Mutating an antibody Fv against a SnoaL-like protein

The target is a bacterial SnoaL-like domain-containing protein: MTKSEIAKAFSNGEFEKTYDFIAENAEWIVIEEDKFTGKQAIIDNCEKVGSYFKSVTTDFKTLNTIADGNIVVINGTAEFLRDGKRISFVSACDVYEFNDQDNIKTVTSYCIQSK

The starting Fv, numbered sequentially along each chain, is: VH: EVQLVESGGGLVQPGGSLRLSCAASGFTLSDHFMNWVRQAPGKGLEWVGEIMRAKSGGTTHYAESVKGRFTISRDDSKNSLYLQMNSLKTEDTAVYYCARDEGTADKDGDGRGTRPPWGQGTTVTVSS VL: DIVMTQTPLSLSVTPGQPASISCKSSQSLKSRWHPTGLNWVLQKPGQSPQRLIYEVSDRFSGVPDRFSGSGSGTDFTLKISRVEAEDVGVYYCMQNRRRPTFGQGTKLEIK

All structures and binding outcomes here come from a model, and none has been measured.

1. Q: VH Ser56 lies against target Glu47 and makes a backbone hydrogen bond to Gln40. VL Arg32 contacts target Glu33, Val90 and Cys111 and forms a salt bridge with Asp94. What do VH p.Ser56Ala and VL p.Arg32Trp do? A: The mutant is predicted to bind more weakly, so the starting design remains the template, the best design so far. Alanine keeps serine's contacts and tryptophan adds target Phe80 and Gln113, but the bridges to target Asp94 and Asp83 disappear, which may outweigh the added packing.

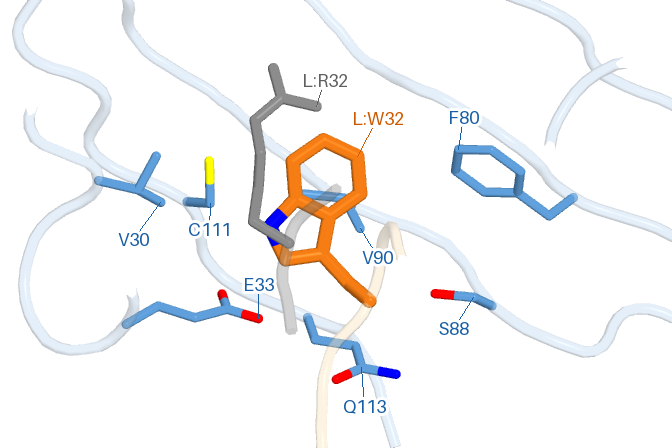
VL p.Arg32Trp near target Glu33, Phe80 and Cys111, with the old side chain gray, the new one orange and target residues blue. Here and below, any dashes link polar atoms that lie close in one sampled model; the discussion ignores those that don't recur across predictions.

2. Q: VH Met52 rests on target Asp44 and Lys48, and VL Ser31 hydrogen-bonds to target Glu33. What follows from VH p.Met52Thr with VL p.Ser31Arg? A: The predicted effect is strongly negative, and the template stays. The complex cannot be modelled reliably, so there are no contacts to explain the loss or apportion the blame.

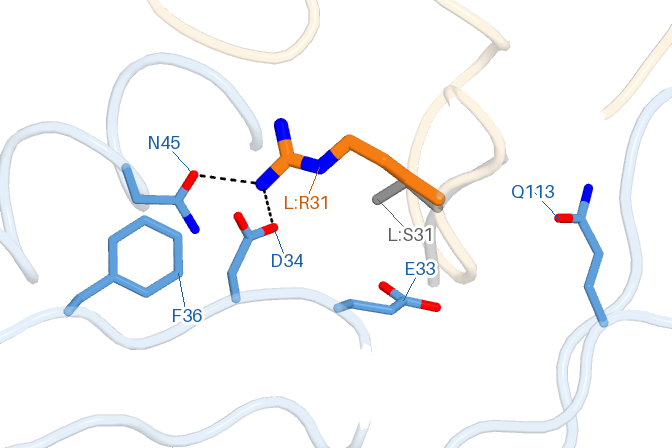
VL p.Ser31Arg with target Glu33, Asp34 and Asn45.

3. Q: VH Arg112 pairs with target Asp83, while VL Pro35 leans on target Tyr52. How does the Fv fare with VH p.Arg112Tyr and VL p.Pro35Ala? A: It is predicted to bind more tightly and becomes the template. Tyrosine trades the salt bridge for packing against target Ser55, and alanine still meets target Tyr52, which gains a hydrogen bond from VL His34. Removing proline may let CDR-L1 settle differently, though either mutation could be responsible.

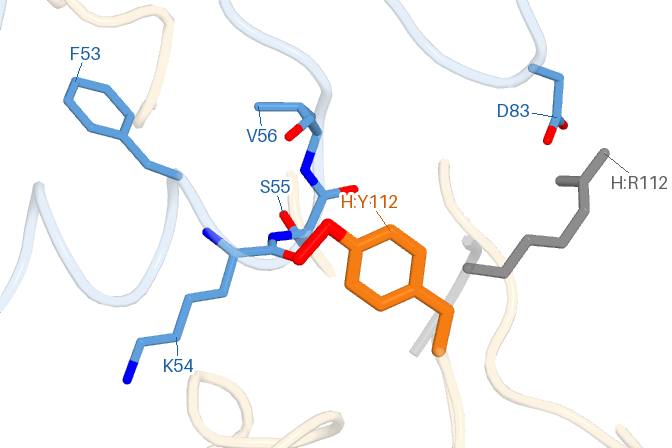
VH p.Arg112Tyr with target Lys54, Ser55 and Asp83.

4. Q: VH Lys55 forms a salt bridge with target Glu16, and VH Asp106 only grazes target Lys54. What comes of VH p.Lys55Thr and VH p.Asp106Thr? A: The predicted effect is negative, and neither is kept. VH Thr55 just brushes target Glu47, and VH Thr106 has no lasting partner. Across the interface, CDR-L1 loses hydrogen bonds to target Tyr52 and Ser109, so the missing bridge need not be the cause.

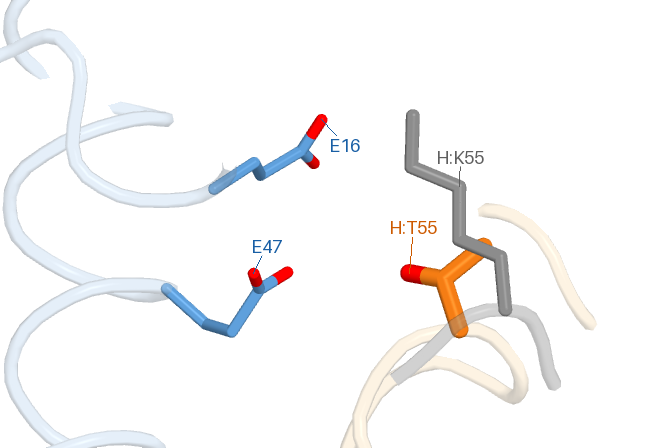
VH p.Lys55Thr with target Glu16 and Glu47.

5. Q: VL Asp58 makes a salt bridge to target Arg82, as VL Arg97 does to target Asp34. What happens with VL p.Asp58Val and VL p.Arg97Lys? A: This Fv is predicted to bind far more weakly and is dropped. Valine hardly reaches target Arg82, lysine pairs with target Glu33 instead, and VL His34 loses contacts. Removing the charge opposite target Arg82 is a plausible cost, but it is not tested alone.

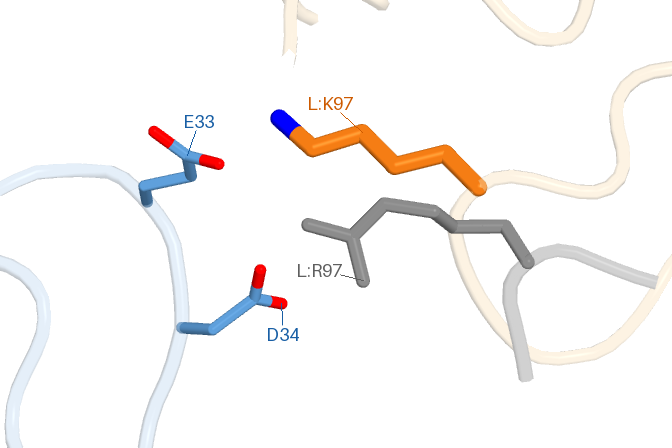
VL p.Arg97Lys with target Glu33 and Asp34.

6. Q: VL Ser31 now has a backbone hydrogen bond to target Gln113. VL Arg98 bonds to the backbone of target Glu33 and pairs with Asp34. Where do VL p.Ser31Asp and VL p.Arg98Leu lead? A: The predicted effect is sharply negative, so the template stands. Both new residues make only glancing contact. Leucine cannot replace arginine's polar bonds, and aspartate adds negative charge near an acidic patch, so both may contribute.

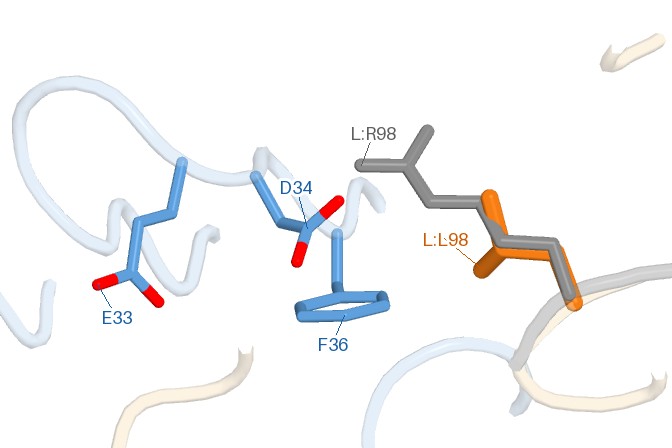
VL p.Arg98Leu with target Glu33, Asp34 and Phe36.

7. Q: VL Arg32 touches target Val30 and Cys111 and bonds to Glu33, Asp94 and Ser109. VL Trp33 sits among target Phe15, Trp28, Val49, Phe53 and Phe60. What about VL p.Arg32Trp with VL p.Trp33Tyr? A: Predicted binding is about the same, and the template is retained. Tryptophan packs against target Val30, Glu33, Phe53 and Cys111, and tyrosine against target Val49, Tyr52 and Phe53. This packing may offset arginine's lost side-chain bonds and the withdrawal of VL His34 from target Tyr52 and Phe80.

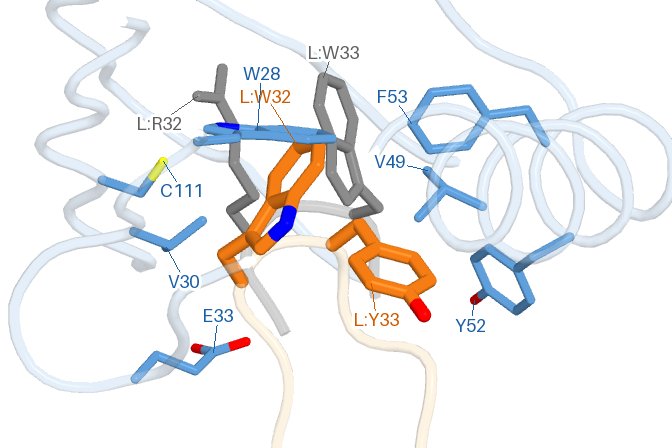
VL p.Arg32Trp and VL p.Trp33Tyr with target Val30, Val49, Tyr52 and Phe53.

8. Q: VH Ser56 contacts target Glu47, and VL Glu55 contacts target Tyr52. What should we expect of VH p.Ser56Met and VL p.Glu55Arg? A: The mutant is predicted to bind much more weakly and is set aside. Methionine spreads over target Ile43, Asp44 and Glu47, and arginine hydrogen-bonds to target Ser55. Yet VH Thr59 and VH His61 lose hydrogen bonds to target Gln40 and Asp44, respectively. The bulkier methionine may displace its neighbours, and arginine may be unwelcome near target Arg82.

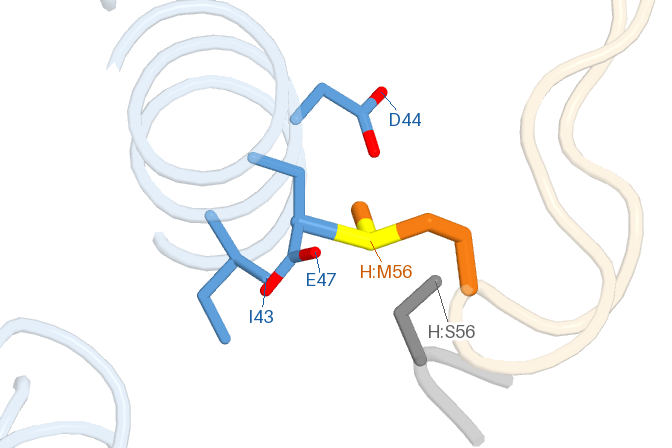
VH p.Ser56Met with target Ile43, Asp44 and Glu47.

9. Q: VL Arg32 still bonds to target Glu33, Asp94 and Ser109. VL His34 hydrogen-bonds to target Tyr52 and also touches Phe80, Ile87 and Ser88. What does VL p.Arg32Trp do alongside VL p.His34Gly? A: The predicted effect is positive, and both enter the template. Tryptophan lies against target Trp28, Val30, Glu33 and Cys111 and makes a backbone hydrogen bond to Gln113, while glycine scarcely meets the target. VL Lys30 gains a bond to target Gln113, and VH Asp101 a salt bridge to target Lys48. Since this tryptophan brings no gain with its partners in rounds 1 and 7, glycine may give the loop the freedom to seat it.

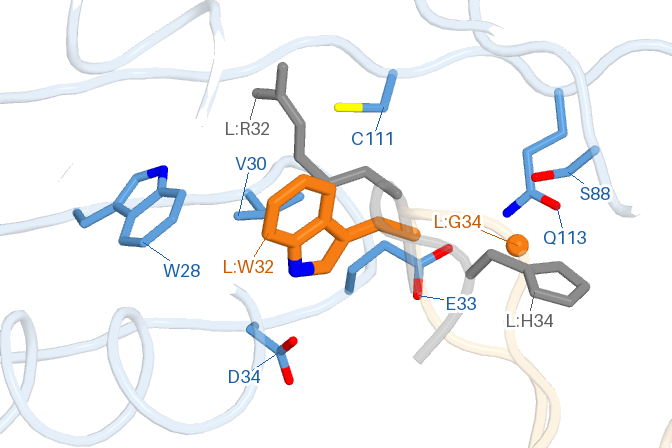
VL p.Arg32Trp and VL p.His34Gly with target Trp28, Val30, Cys111 and Gln113.

10. Q: VL Glu55 now hydrogen-bonds to target Tyr52 and pairs with Arg82, while VL Arg97 forms salt bridges with target Glu33 and Asp34. How do VL p.Glu55His and VL p.Arg97Gln perform? A: The Fv is predicted to bind more weakly, leaving the template unchanged. Histidine keeps only the packing against target Tyr52, and glutamine finds no stable partner. Giving up salt bridges at both sites for little in return probably explains the decline.

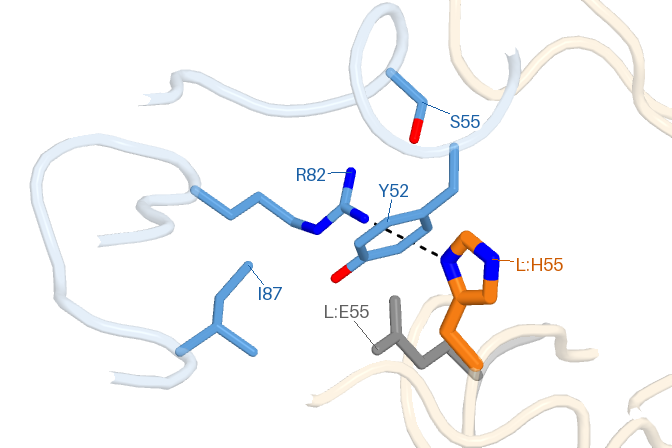
VL p.Glu55His with target Tyr52, Ser55 and Arg82.

11. Q: VL Trp33 lies against target Val49, Tyr52 and Phe53, with a backbone hydrogen bond to Ser88, and VL Arg97 pairs with target Glu33 and Asp34. What results from VL p.Trp33Tyr and VL p.Arg97Tyr? A: This design is predicted to bind more tightly and takes over as the template. VL Tyr33 keeps those contacts and adds target Phe80. VL Tyr97 both packs against and hydrogen-bonds to target Glu33, which also gains a backbone bond with VL Trp32. A positive charge at VL position 97 thus seems dispensable, although the two tyrosines' contributions cannot be separated.

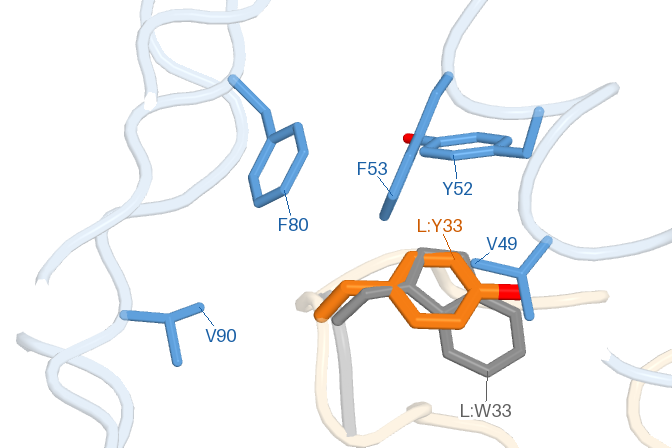
VL p.Trp33Tyr with target Val49, Tyr52, Phe53 and Phe80.

12. Q: Neither VH Gly109 nor VL Arg99 touches the target consistently. What is the effect of VH p.Gly109Leu and VL p.Arg99Leu? A: The predicted effect is roughly neutral, and neither is adopted. VL Tyr54 picks up contact with target Arg82, but neither leucine engages the target, which probably explains why so little changes.

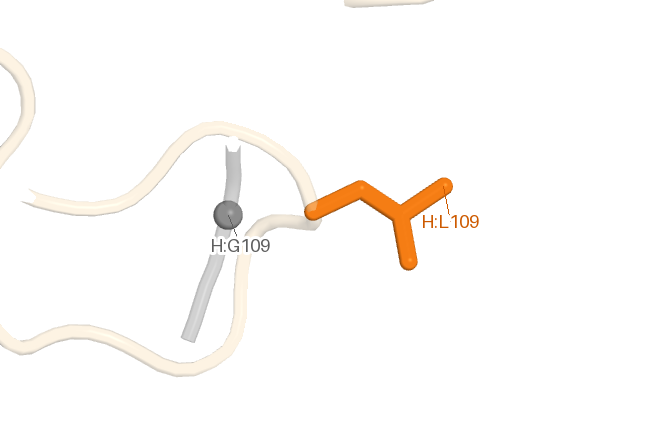
VH p.Gly109Leu, with no target residue near enough to draw.

13. Q: VH Lys55 pairs with target Glu16, and VH Gly103 makes a backbone hydrogen bond to target Ser51. What do VH p.Lys55Thr and VH p.Gly103Tyr bring? A: Predicted binding hardly moves, so the template holds. Threonine loses touch with the target, while tyrosine keeps the backbone bond and reaches target Tyr52. VH Tyr112 also engages target Lys54. These gains may balance the lost bridge, or each change may simply matter little.

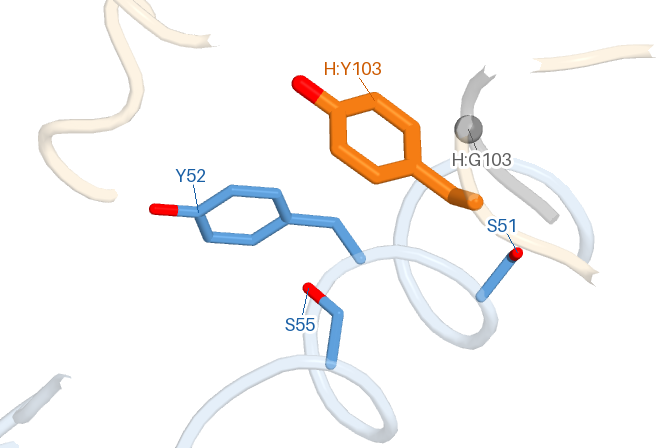
VH p.Gly103Tyr with target Ser51, Tyr52 and Ser55.

14. Q: VH Thr104 skims target Ser51, and VH Gly111 has no regular contact. How does binding respond to VH p.Thr104Gly and VH p.Gly111Ile? A: It is predicted to be essentially unchanged, and the template stays. Glycine likewise skims target Ser51, and isoleucine finds no partner, suggesting that these CDR-H3 side chains are peripheral.

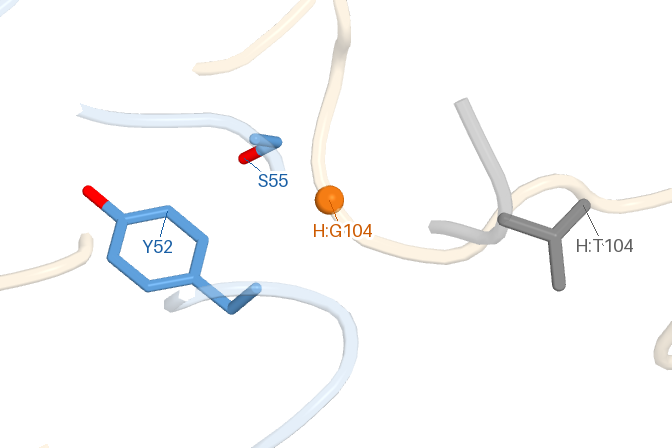
VH p.Thr104Gly near target Tyr52 and Ser55, with the old binder superimposed on the new pose.

15. Q: VH Lys55 still pairs with target Glu16, while VH Asp106 has no persistent contact. What do VH p.Lys55Thr and VH p.Asp106Thr do on this template? A: The predicted effect is about neutral, and they are not carried forward. VH Thr55 grazes target Glu47, and VH Thr106 stays unengaged. The same pair is unfavourable in round 4, where CDR-L1 contacts also shift, so its cost appears to depend on the rest of the design.

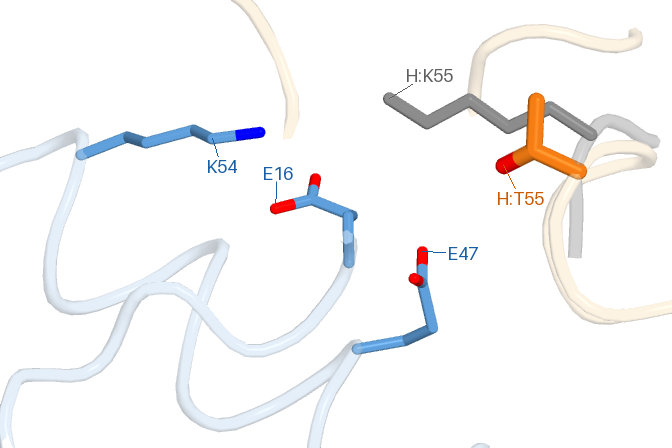
VH p.Lys55Thr with target Glu16, Glu47 and Lys54.

16. Q: VH Phe33 lies across target Glu47, Lys48 and Ser51, and VL Arg98 holds target Glu33 and Asp34. What happens with VH p.Phe33Trp and VL p.Arg98His? A: The mutant is predicted to bind far more weakly and is discarded. Tryptophan retains only target Lys48, histidine makes only faint contact, and VH Glu50 and VH Met52 lose their hold on target Lys48. The larger ring may disturb a close fit, while the shorter, mostly neutral histidine probably cannot stand in for arginine.

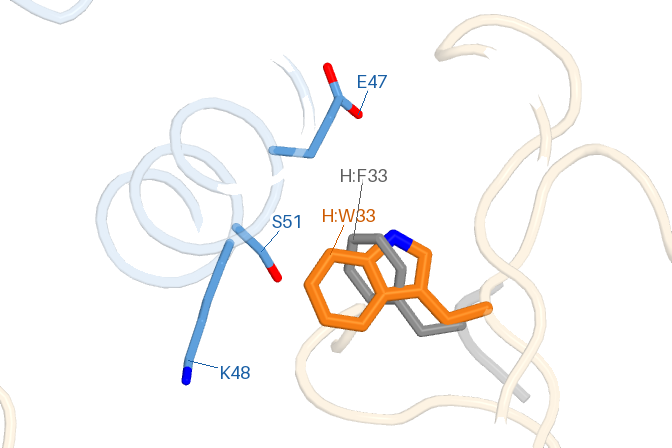
VH p.Phe33Trp with target Glu47, Lys48 and Ser51.

The best design is the template from round 11, which has a confidently modelled interface and is predicted to bind far more tightly than the start. It carries VH p.Arg112Tyr and, in VL, p.Arg32Trp, p.Trp33Tyr, p.His34Gly, p.Pro35Ala and p.Arg97Tyr.

Its sequence is: VH: EVQLVESGGGLVQPGGSLRLSCAASGFTLSDHFMNWVRQAPGKGLEWVGEIMRAKSGGTTHYAESVKGRFTISRDDSKNSLYLQMNSLKTEDTAVYYCARDEGTADKDGDGYGTRPPWGQGTTVTVSS VL: DIVMTQTPLSLSVTPGQPASISCKSSQSLKSWYGATGLNWVLQKPGQSPQRLIYEVSDRFSGVPDRFSGSGSGTDFTLKISRVEAEDVGVYYCMQNYRRPTFGQGTKLEIK

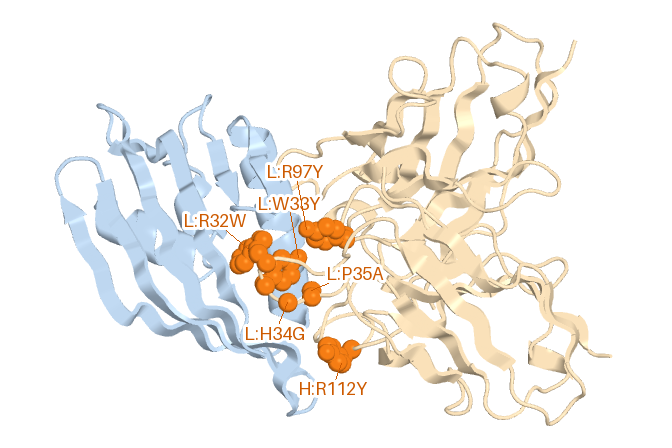
The whole final complex, with the target pale blue, the binder pale orange and side chains that differ from the start as orange spheres.

What does this target want? The predictions favor aromatic residues at VL positions 32 and 33, covering the hydrophobic surface around target Trp28, Val30, Val49, Phe53 and Phe80, followed by small residues at VL 34 and 35. They also favor complementary charges: VL Arg98 opposite target Asp34, and VL Glu55 and Asp58 opposite target Arg82. Tyrosine can replace salt-bridging arginine at VL 97 and VH 112.

Along the target's helix, the favored design keeps VH Phe33 and Met52 for packing, VH Glu50 and Asp101 around target Lys48, VH Arg53 opposite target Glu47, and VH Ser56, Thr59 and His61 for hydrogen bonds. Extra hydrophobic bulk at VH 109 and 111 offers no predicted gain. Because the mutations come in pairs, individual warnings are inferences, but the predictions argue against replacing VL Arg98, removing the acids facing target Arg82, putting a charge at VL 31, or enlarging VH 33 or 56.